The starting design is a 120-residue nanobody that sits across the strands and a helical face of its target, the toxin HicA. Structures and changes in binding are all computational predictions, with no laboratory measurement behind them. Residues are numbered sequentially along each chain, not by an antibody convention.

Target sequence: MDKKEIINKLTNNNKNIKYSYFCNIIESFGFVCKRQRGSHRIYSRIGISELINIQNVNGEVKPYQVKQFLYLVNKYNLEE

Starting design: DVQLVESGGGLVQPGGSLRLSCAASGDISNTINTGWYRQAPGKQRELVATIFKDGFTAYADSVKGRFTISRDNAKNTVYLQMNSLRPEDTAVYYCNALIIGSDDSVREYWGQGTLVTVSS

The binder's CDR2 covers the strands. Its Phe52 rests on target Asn53, Asp54 hydrogen bonds to target His40, Phe56 lies against target Arg37, His40 and Ile42, and Thr57 makes a backbone hydrogen bond to target Arg35. From the framework, Leu47 meets target Leu51, while Lys64 lies near the like charge of target Arg35.

On the helical face, binder Ile32 in CDR1 contacts target Tyr64 and Gln68, and binder Lys53 leans on the same tyrosine. Leu98, Ile100 and Val106 of CDR3 together cover target Tyr64, Lys67 and Tyr71. Binder Asp104 and Glu108 form salt bridges with target Lys67 and Lys75, respectively, although Glu108 also lies near the negatively charged target Glu50. Each trial modifies the running best, which is initially this design.

In the T57Y variant, the binder's predicted hold on the target is about unchanged. The backbone hydrogen bond from this CDR2 position to target Arg35 gives way to a glancing contact with the same residue. The large aromatic ring apparently finds little to rest on, and Thr57 stays.

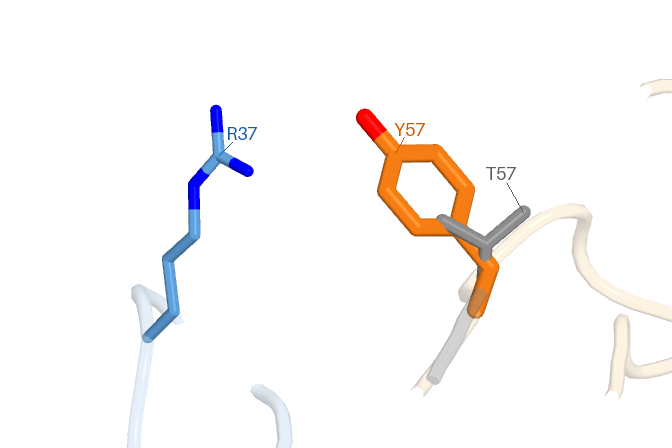
T57Y beside target Arg37, with the old side chain in gray, the new one in orange and the target in blue. These views use one predicted model apiece and draw its polar contacts as dashes; the text counts only contacts that most of the models share.

The replacement D54E leaves predicted affinity for the target essentially as it is. Binder Asp54 touches and hydrogen bonds to target His40, whereas glutamate, longer by one methylene, does both with target Tyr64. The carboxylate seems to trade one partner for another of similar value, so the aspartate is retained.

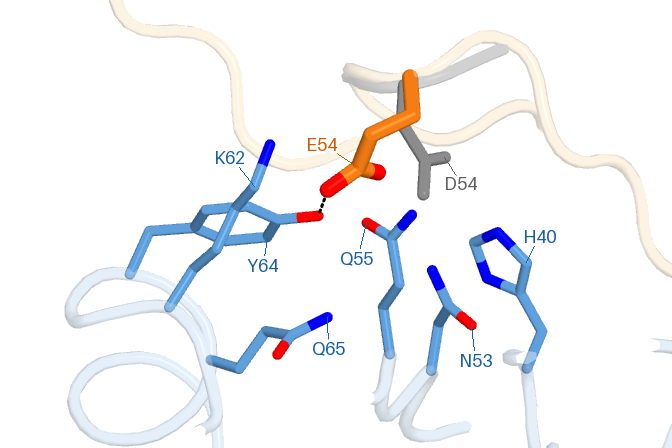
D54E among target residues including His40, Asn53 and Tyr64.

When G101L is introduced into the running best, modelled binding to the target is improved. Neither glycine nor leucine at this CDR3 position makes a lasting contact with the target, so the contacts do not explain the gain. Leucine allows fewer backbone conformations and might steady the loop, but that is conjecture. Leu101 is carried forward.

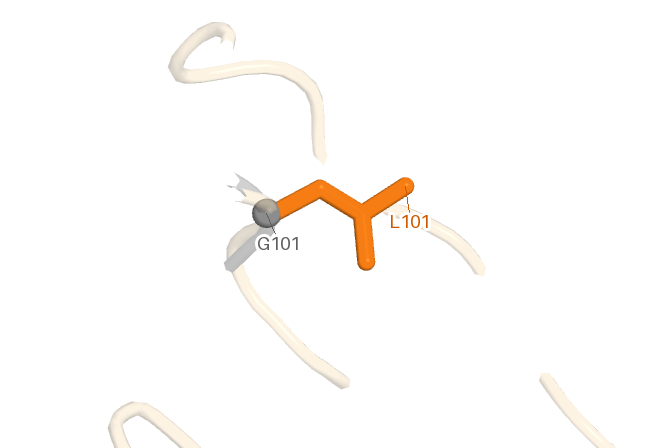
G101L, with no target residue near enough to be drawn.

Together, K53M and L101G seem to leave predicted affinity intact. Methionine at binder position 53 lies against target Tyr64 as lysine does, which suggests that the hydrocarbon part of the side chain provides the contact. Position 101 again has no stable partner. Since the return to glycine undoes the preceding replacement, either methionine compensates or the benefit of leucine is not robust; the pair cannot distinguish these readings. The running best keeps Lys53 and Leu101.

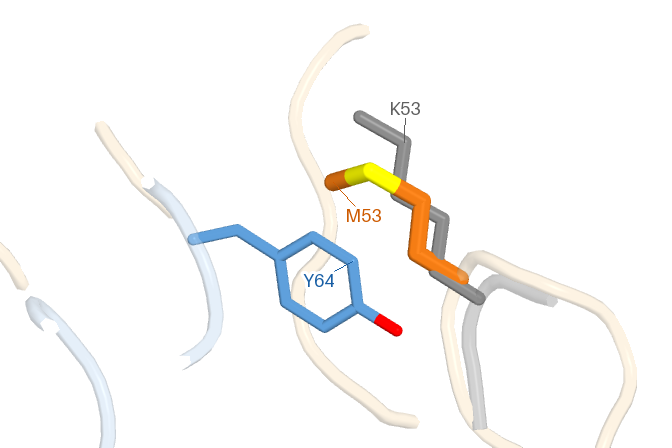
K53M next to target Tyr64.

Assessed for binding, the variant with D54E and A58L is predicted to bind about as strongly as the running best. Binder Asp54, which in this background hydrogen bonds to target His40 and Asn53, becomes a glutamate that bonds to target Asn53 and Tyr64. Further along CDR2, Leu58 settles onto target Ile42 and Leu51, which alanine only grazes. Other contacts appear too, including a backbone hydrogen bond from binder Thr57 to target Arg37. The fuller interface brings no computed advantage, and neither replacement is kept.

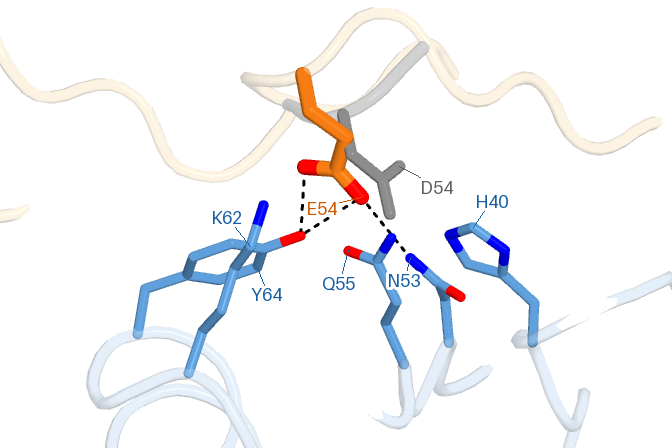
D54E with target His40, Asn53, Gln55, Lys62 and Tyr64.

With I32P present, the binder's hold on the target is expected to loosen greatly. Proline still meets target Tyr64 and Gln68, as isoleucine does, but contacts disappear in CDR3: binder Asp104 loses its backbone hydrogen bond to target Lys67, and binder Val106 comes away from that lysine. Proline constrains the backbone and lacks an amide hydrogen, so it may reshape CDR1 enough to disturb how the neighbouring loop sits on the helix. Ile32 remains.

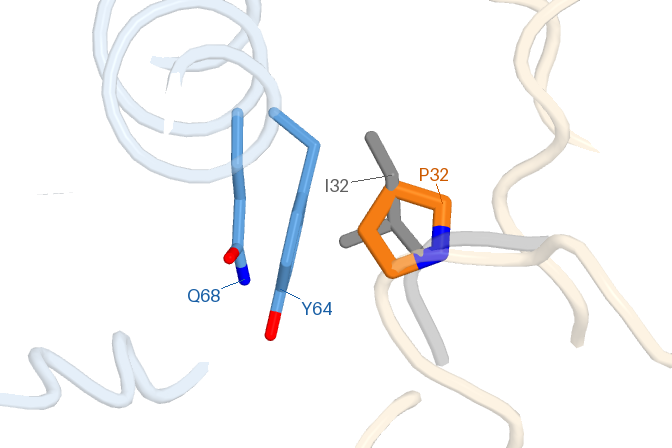
I32P alongside target Tyr64 and Gln68.

In the S102P variant, the computed hold on the target is much the same. Neither serine nor proline at this CDR3 position engages the target consistently. Proline is probably tolerated because this part of the loop has no interface contact to preserve, but it offers no gain and is not adopted.

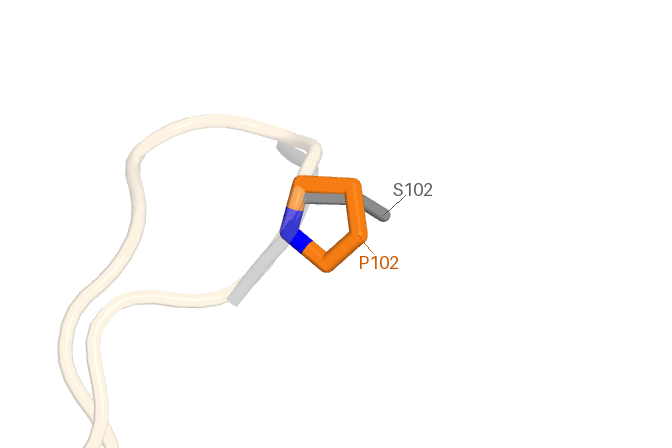
S102P, with no target residue close enough to appear.

The pair F52Y and D54K sharply weakens predicted affinity for the target. In the running best, binder Phe52 rests on target Leu51 and Asn53, and binder Asp54 hydrogen bonds to target His40 and Asn53. The variant cannot be placed reliably on the target, so its contacts are unknown. Reversing the charge at position 54 is a plausible cause, given the many basic residues on this surface, but the added hydroxyl at position 52 could also contribute. Both replacements are discarded.

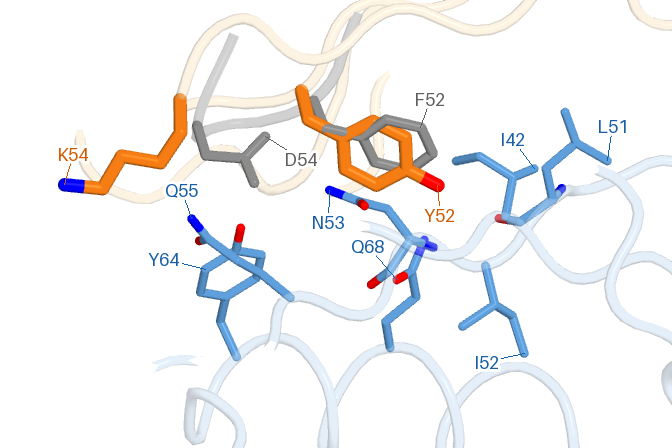
F52Y and D54K, with the variant superimposed on the earlier design's pose, near target residues including Leu51, Asn53 and Tyr64.

When K53R and A58G enter the running best, predicted binding is improved. Binder Arg53 lies on target Tyr64 just as lysine does. Alanine at binder position 58 brushes target Ile42 and Leu51, and glycine brushes only the latter, while the adjacent binder Tyr59 gains a backbone hydrogen bond to target Lys34. Glycine may let this stretch of CDR2 fit more closely against the target strand, although the trial does not separate the two replacements. Both are carried forward, joining Leu101.

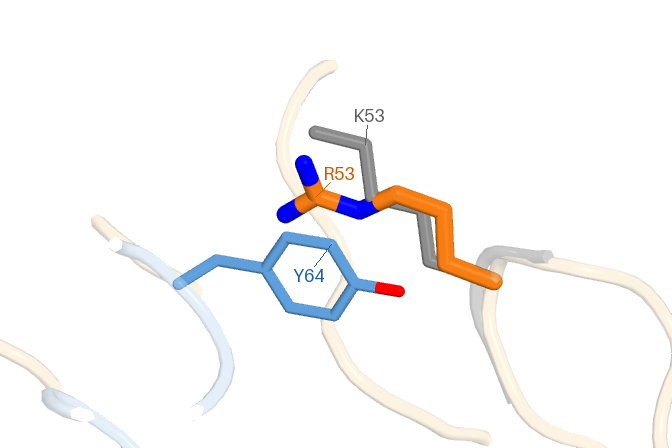
K53R beside target Tyr64.

Combining I32Y with G58F seems to diminish modelled affinity severely. Beforehand, binder Ile32 sits against target Tyr64 and Gln68, and binder Gly58 scarcely reaches target Leu51; afterwards, no dependable arrangement of the complex emerges. Either aromatic ring could be too bulky for its site, and the loss cannot be assigned to one of them. The running best keeps Ile32 and Gly58.

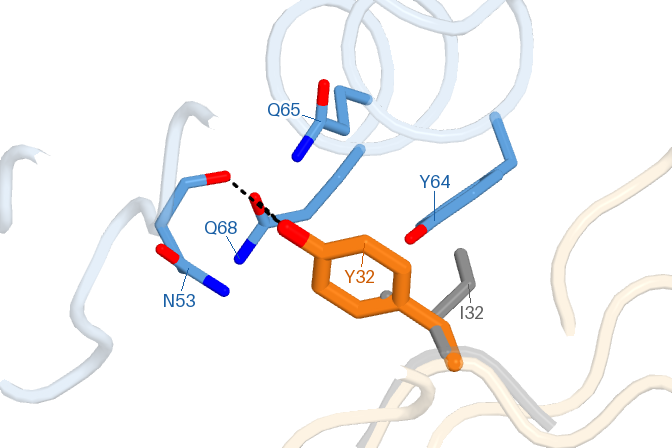
I32Y with target Asn53, Tyr64, Gln65 and Gln68.

The R53M variant is computed to bind about as strongly as the running best. Methionine takes over the arginine's contact with target Tyr64, and binder Asp54 loses its close packing against target His40 at no evident cost. A positive charge therefore seems unnecessary at binder position 53, though Arg53 stays in place.

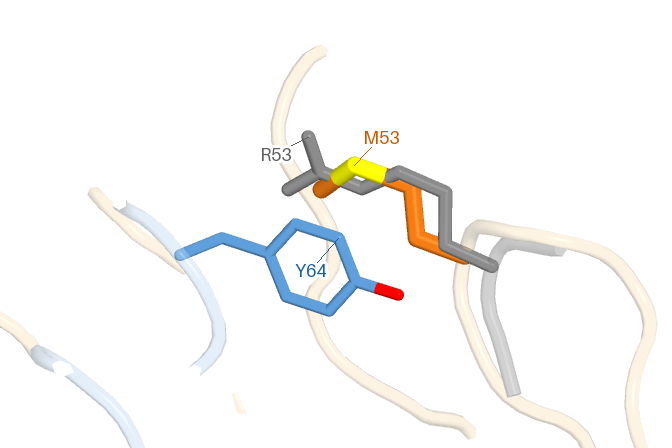
R53M next to target Tyr64.

With F56L and Y59D both present, the binder's grip on the target is expected to hold. Leucine at binder position 56 preserves the phenylalanine's contacts with target His40, Ile42 and Asn53, giving up the one with target Arg37. Binder Asp59 keeps the backbone hydrogen bond that tyrosine makes to target Lys34, as is reasonable for a main-chain interaction. A smaller hydrophobic residue thus appears adequate at position 56, at least in this pairing. Neither replacement is taken up.

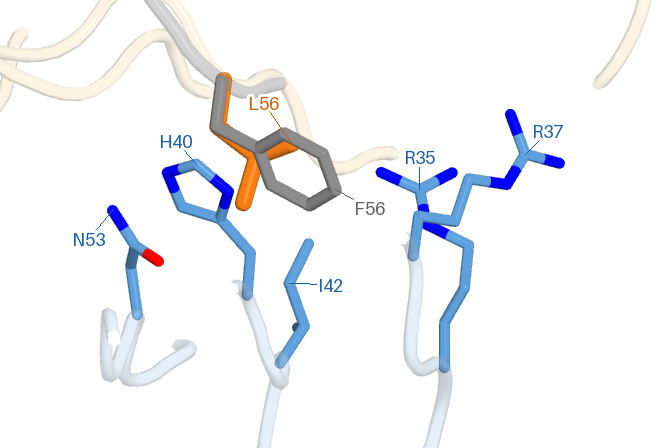
F56L among target Arg35, Arg37, His40, Ile42 and Asn53.

In the variant carrying F52M and R53K, the predicted hold on the target is weaker. Binder Phe52 by now spans target Ile42, Leu51, Ile52 and Asn53, whereas methionine reaches only Asn53. Lysine at binder position 53 maintains the contact with target Tyr64. Hydrogen bonds from binder Asp54 to target Asn53 and from binder Tyr59 to target Lys34 are lost, and some extra CDR3 contact with the helix does not make up the difference. The contacts suggest that a flexible chain substitutes poorly for a broad ring, but the return to lysine may share the responsibility. The running best is unchanged.

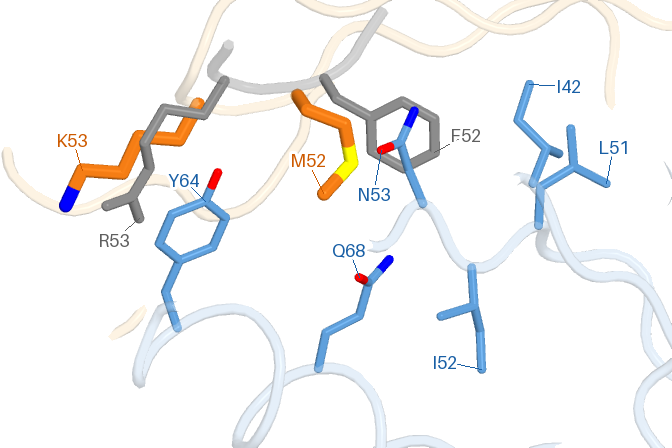
F52M and R53K with target residues including Ile42, Leu51, Asn53 and Tyr64.

The replacement D54L greatly weakens computed affinity for the target. Binder Asp54 lies against target His40 and hydrogen bonds to it and to target Asn53, while the leucine variant has no trustworthy placement. Leucine is branched like aspartate and not much larger, but its side chain cannot form hydrogen bonds. The site therefore appears to depend on polar chemistry, and Asp54 is retained.

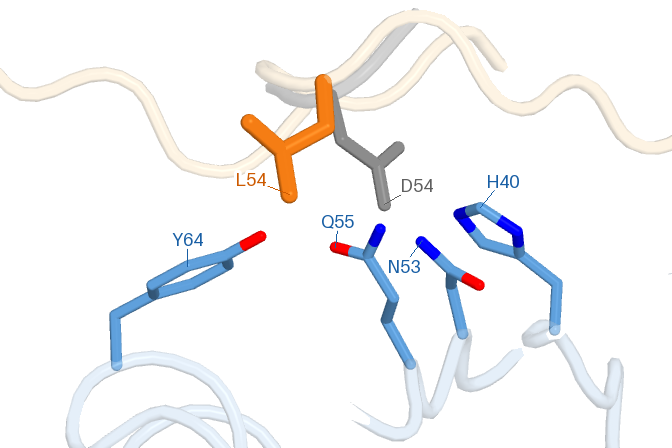
D54L, with the variant overlaid on the earlier design's pose, near target His40, Asn53, Gln55 and Tyr64.

When D54S and F56L are introduced together, predicted binding is much weakened. Serine at binder position 54 keeps a hydrogen bond to target Asn53 but loses the aspartate's interactions with target His40. Binder Leu56 again gives up target Arg37 while holding its other partners. Because F56L is tolerated alongside Y59D, suspicion falls mainly on the short, uncharged serine. Neither replacement is kept.

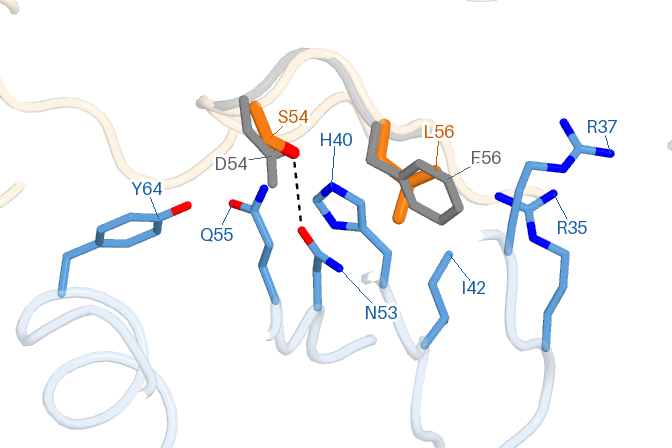
F56L and D54S among target residues including Arg37, His40, Ile42 and Asn53.

R53V seems to leave modelled affinity intact. Even the short, branched valine reaches target Tyr64, as arginine does. Elsewhere, binder Leu98 gains contact with target Gln68, while binder Asp54 eases away from target His40 and binder Tyr59 loses its backbone bond to target Lys34. Position 53 apparently needs to offer the tyrosine little more than some nonpolar surface. Arg53 remains in the running best.

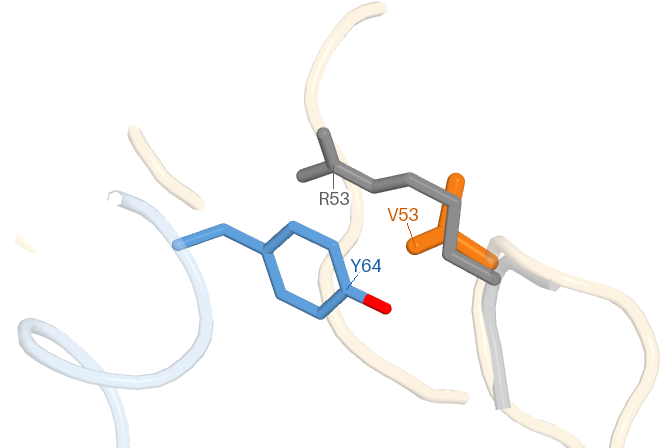
R53V beside target Tyr64.

Assessed for binding, the F52W variant is predicted to bind more strongly than the running best. Tryptophan preserves the phenylalanine's contacts with target Ile42, Leu51, Ile52 and Asn53 and adds a hydrogen bond to target Gln68. The indole offers both a wide nonpolar face and an NH donor, which plausibly suits a site between the hydrophobic strand surface and a polar helix residue. The gain comes despite the loss of binder Asp54's packing against target His40 and of binder Tyr59's backbone bond to target Lys34. Trp52 is carried forward.

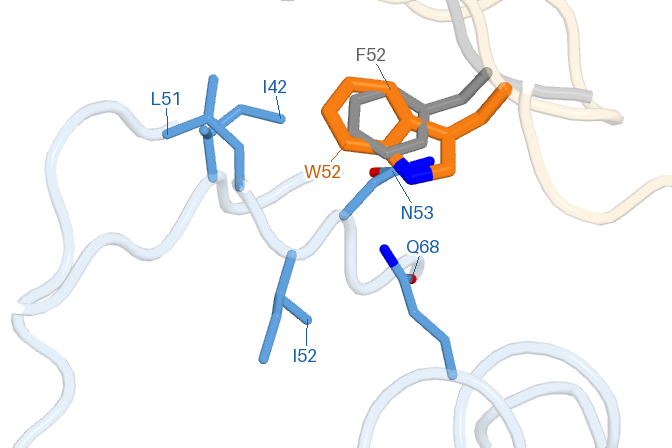
F52W with target Ile42, Leu51, Ile52, Asn53 and Gln68.

With D54S as the only replacement, the binder's hold is expected to loosen drastically. The aspartate's hydrogen bonds to target His40 and Asn53 disappear, and the binder adopts a different pose, in which Ser54 touches and hydrogen bonds to target Glu50. This isolates the effect of serine and suggests that the carboxylate helps to fix the binder's orientation, even with Trp52 present. Asp54 stays.

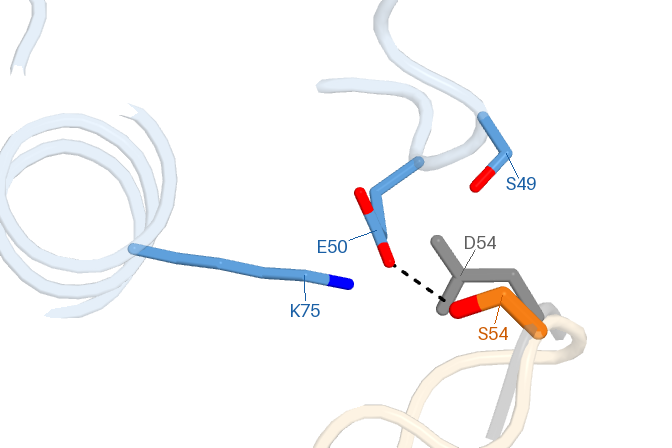
D54S, with the earlier binder superimposed on the variant's pose, near target Ser49, Glu50 and Lys75.

In the variant with W52F and L101G, the predicted hold on the target is weaker. Phenylalanine at binder position 52 still covers target Ile42, Leu51 and Asn53, but lacks the tryptophan's contact with target Ile52 and its hydrogen bond to target Gln68. Binder position 101 has no persistent contact in either form, and binder Tyr59 regains its backbone bond to target Lys34. The result agrees with the earlier benefit of tryptophan, although the share due to position 101 is unresolved. Trp52 and Leu101 are retained.

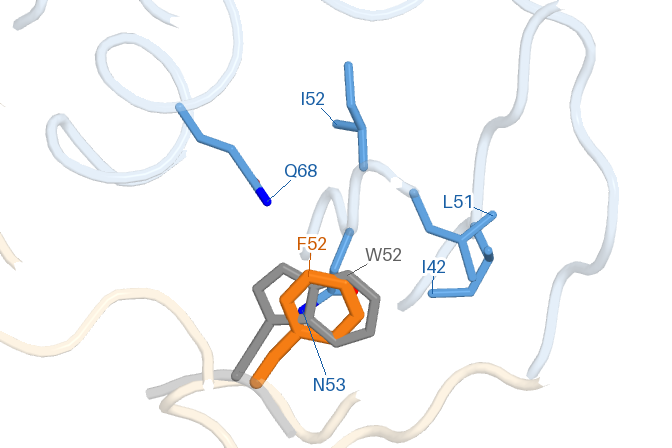
W52F among target Ile42, Leu51, Ile52, Asn53 and Gln68.

The best design overall carries F52W, K53R, A58G and G101L, and is predicted to bind far better than the starting design. Its interface is modelled with confidence, preserves the original CDR3 contacts and includes a salt bridge from framework Asp61 to target Lys34.

Final design: DVQLVESGGGLVQPGGSLRLSCAASGDISNTINTGWYRQAPGKQRELVATIWRDGFTGYADSVKGRFTISRDNAKNTVYLQMNSLRPEDTAVYYCNALIILSDDSVREYWGQGTLVTVSS

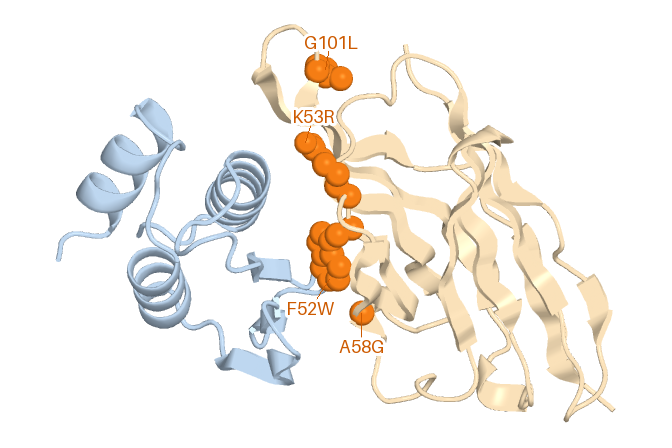
The whole final complex, with the target in pale blue, the binder in pale orange and the side chains that differ from the start as orange spheres.

Against HicA, the predictions favor a binder whose CDR2 is anchored at positions 52 and 54. Position 52 does best with tryptophan, which covers the patch around target Ile42 and Leu51 while hydrogen bonding to target Gln68. Position 54 calls for a carboxylate: aspartate bonds to target His40 and Asn53, and glutamate serves about equally well where tried. Binder position 56 appears to accept phenylalanine or leucine, and position 53 meets target Tyr64 comparably with arginine, methionine or valine. Binder Gly58 is favored in combination with Arg53, and Leu101 brings a gain that the contacts leave unexplained.

On the helical face, the favored design keeps Ile32 against target Tyr64 and Gln68. It also keeps the hydrophobic Leu98, Ile100 and Val106 and the acidic Asp104 and Glu108 of CDR3, whose importance is inferred from contacts alone. The predictions disfavor leucine or serine at binder position 54 and proline at position 32, as well as the pairs F52Y with D54K, I32Y with G58F, and F52M with R53K. They do not reward added contact for its own sake, and favor side chains that match both the nonpolar surface and the hydrogen-bonding groups of their site.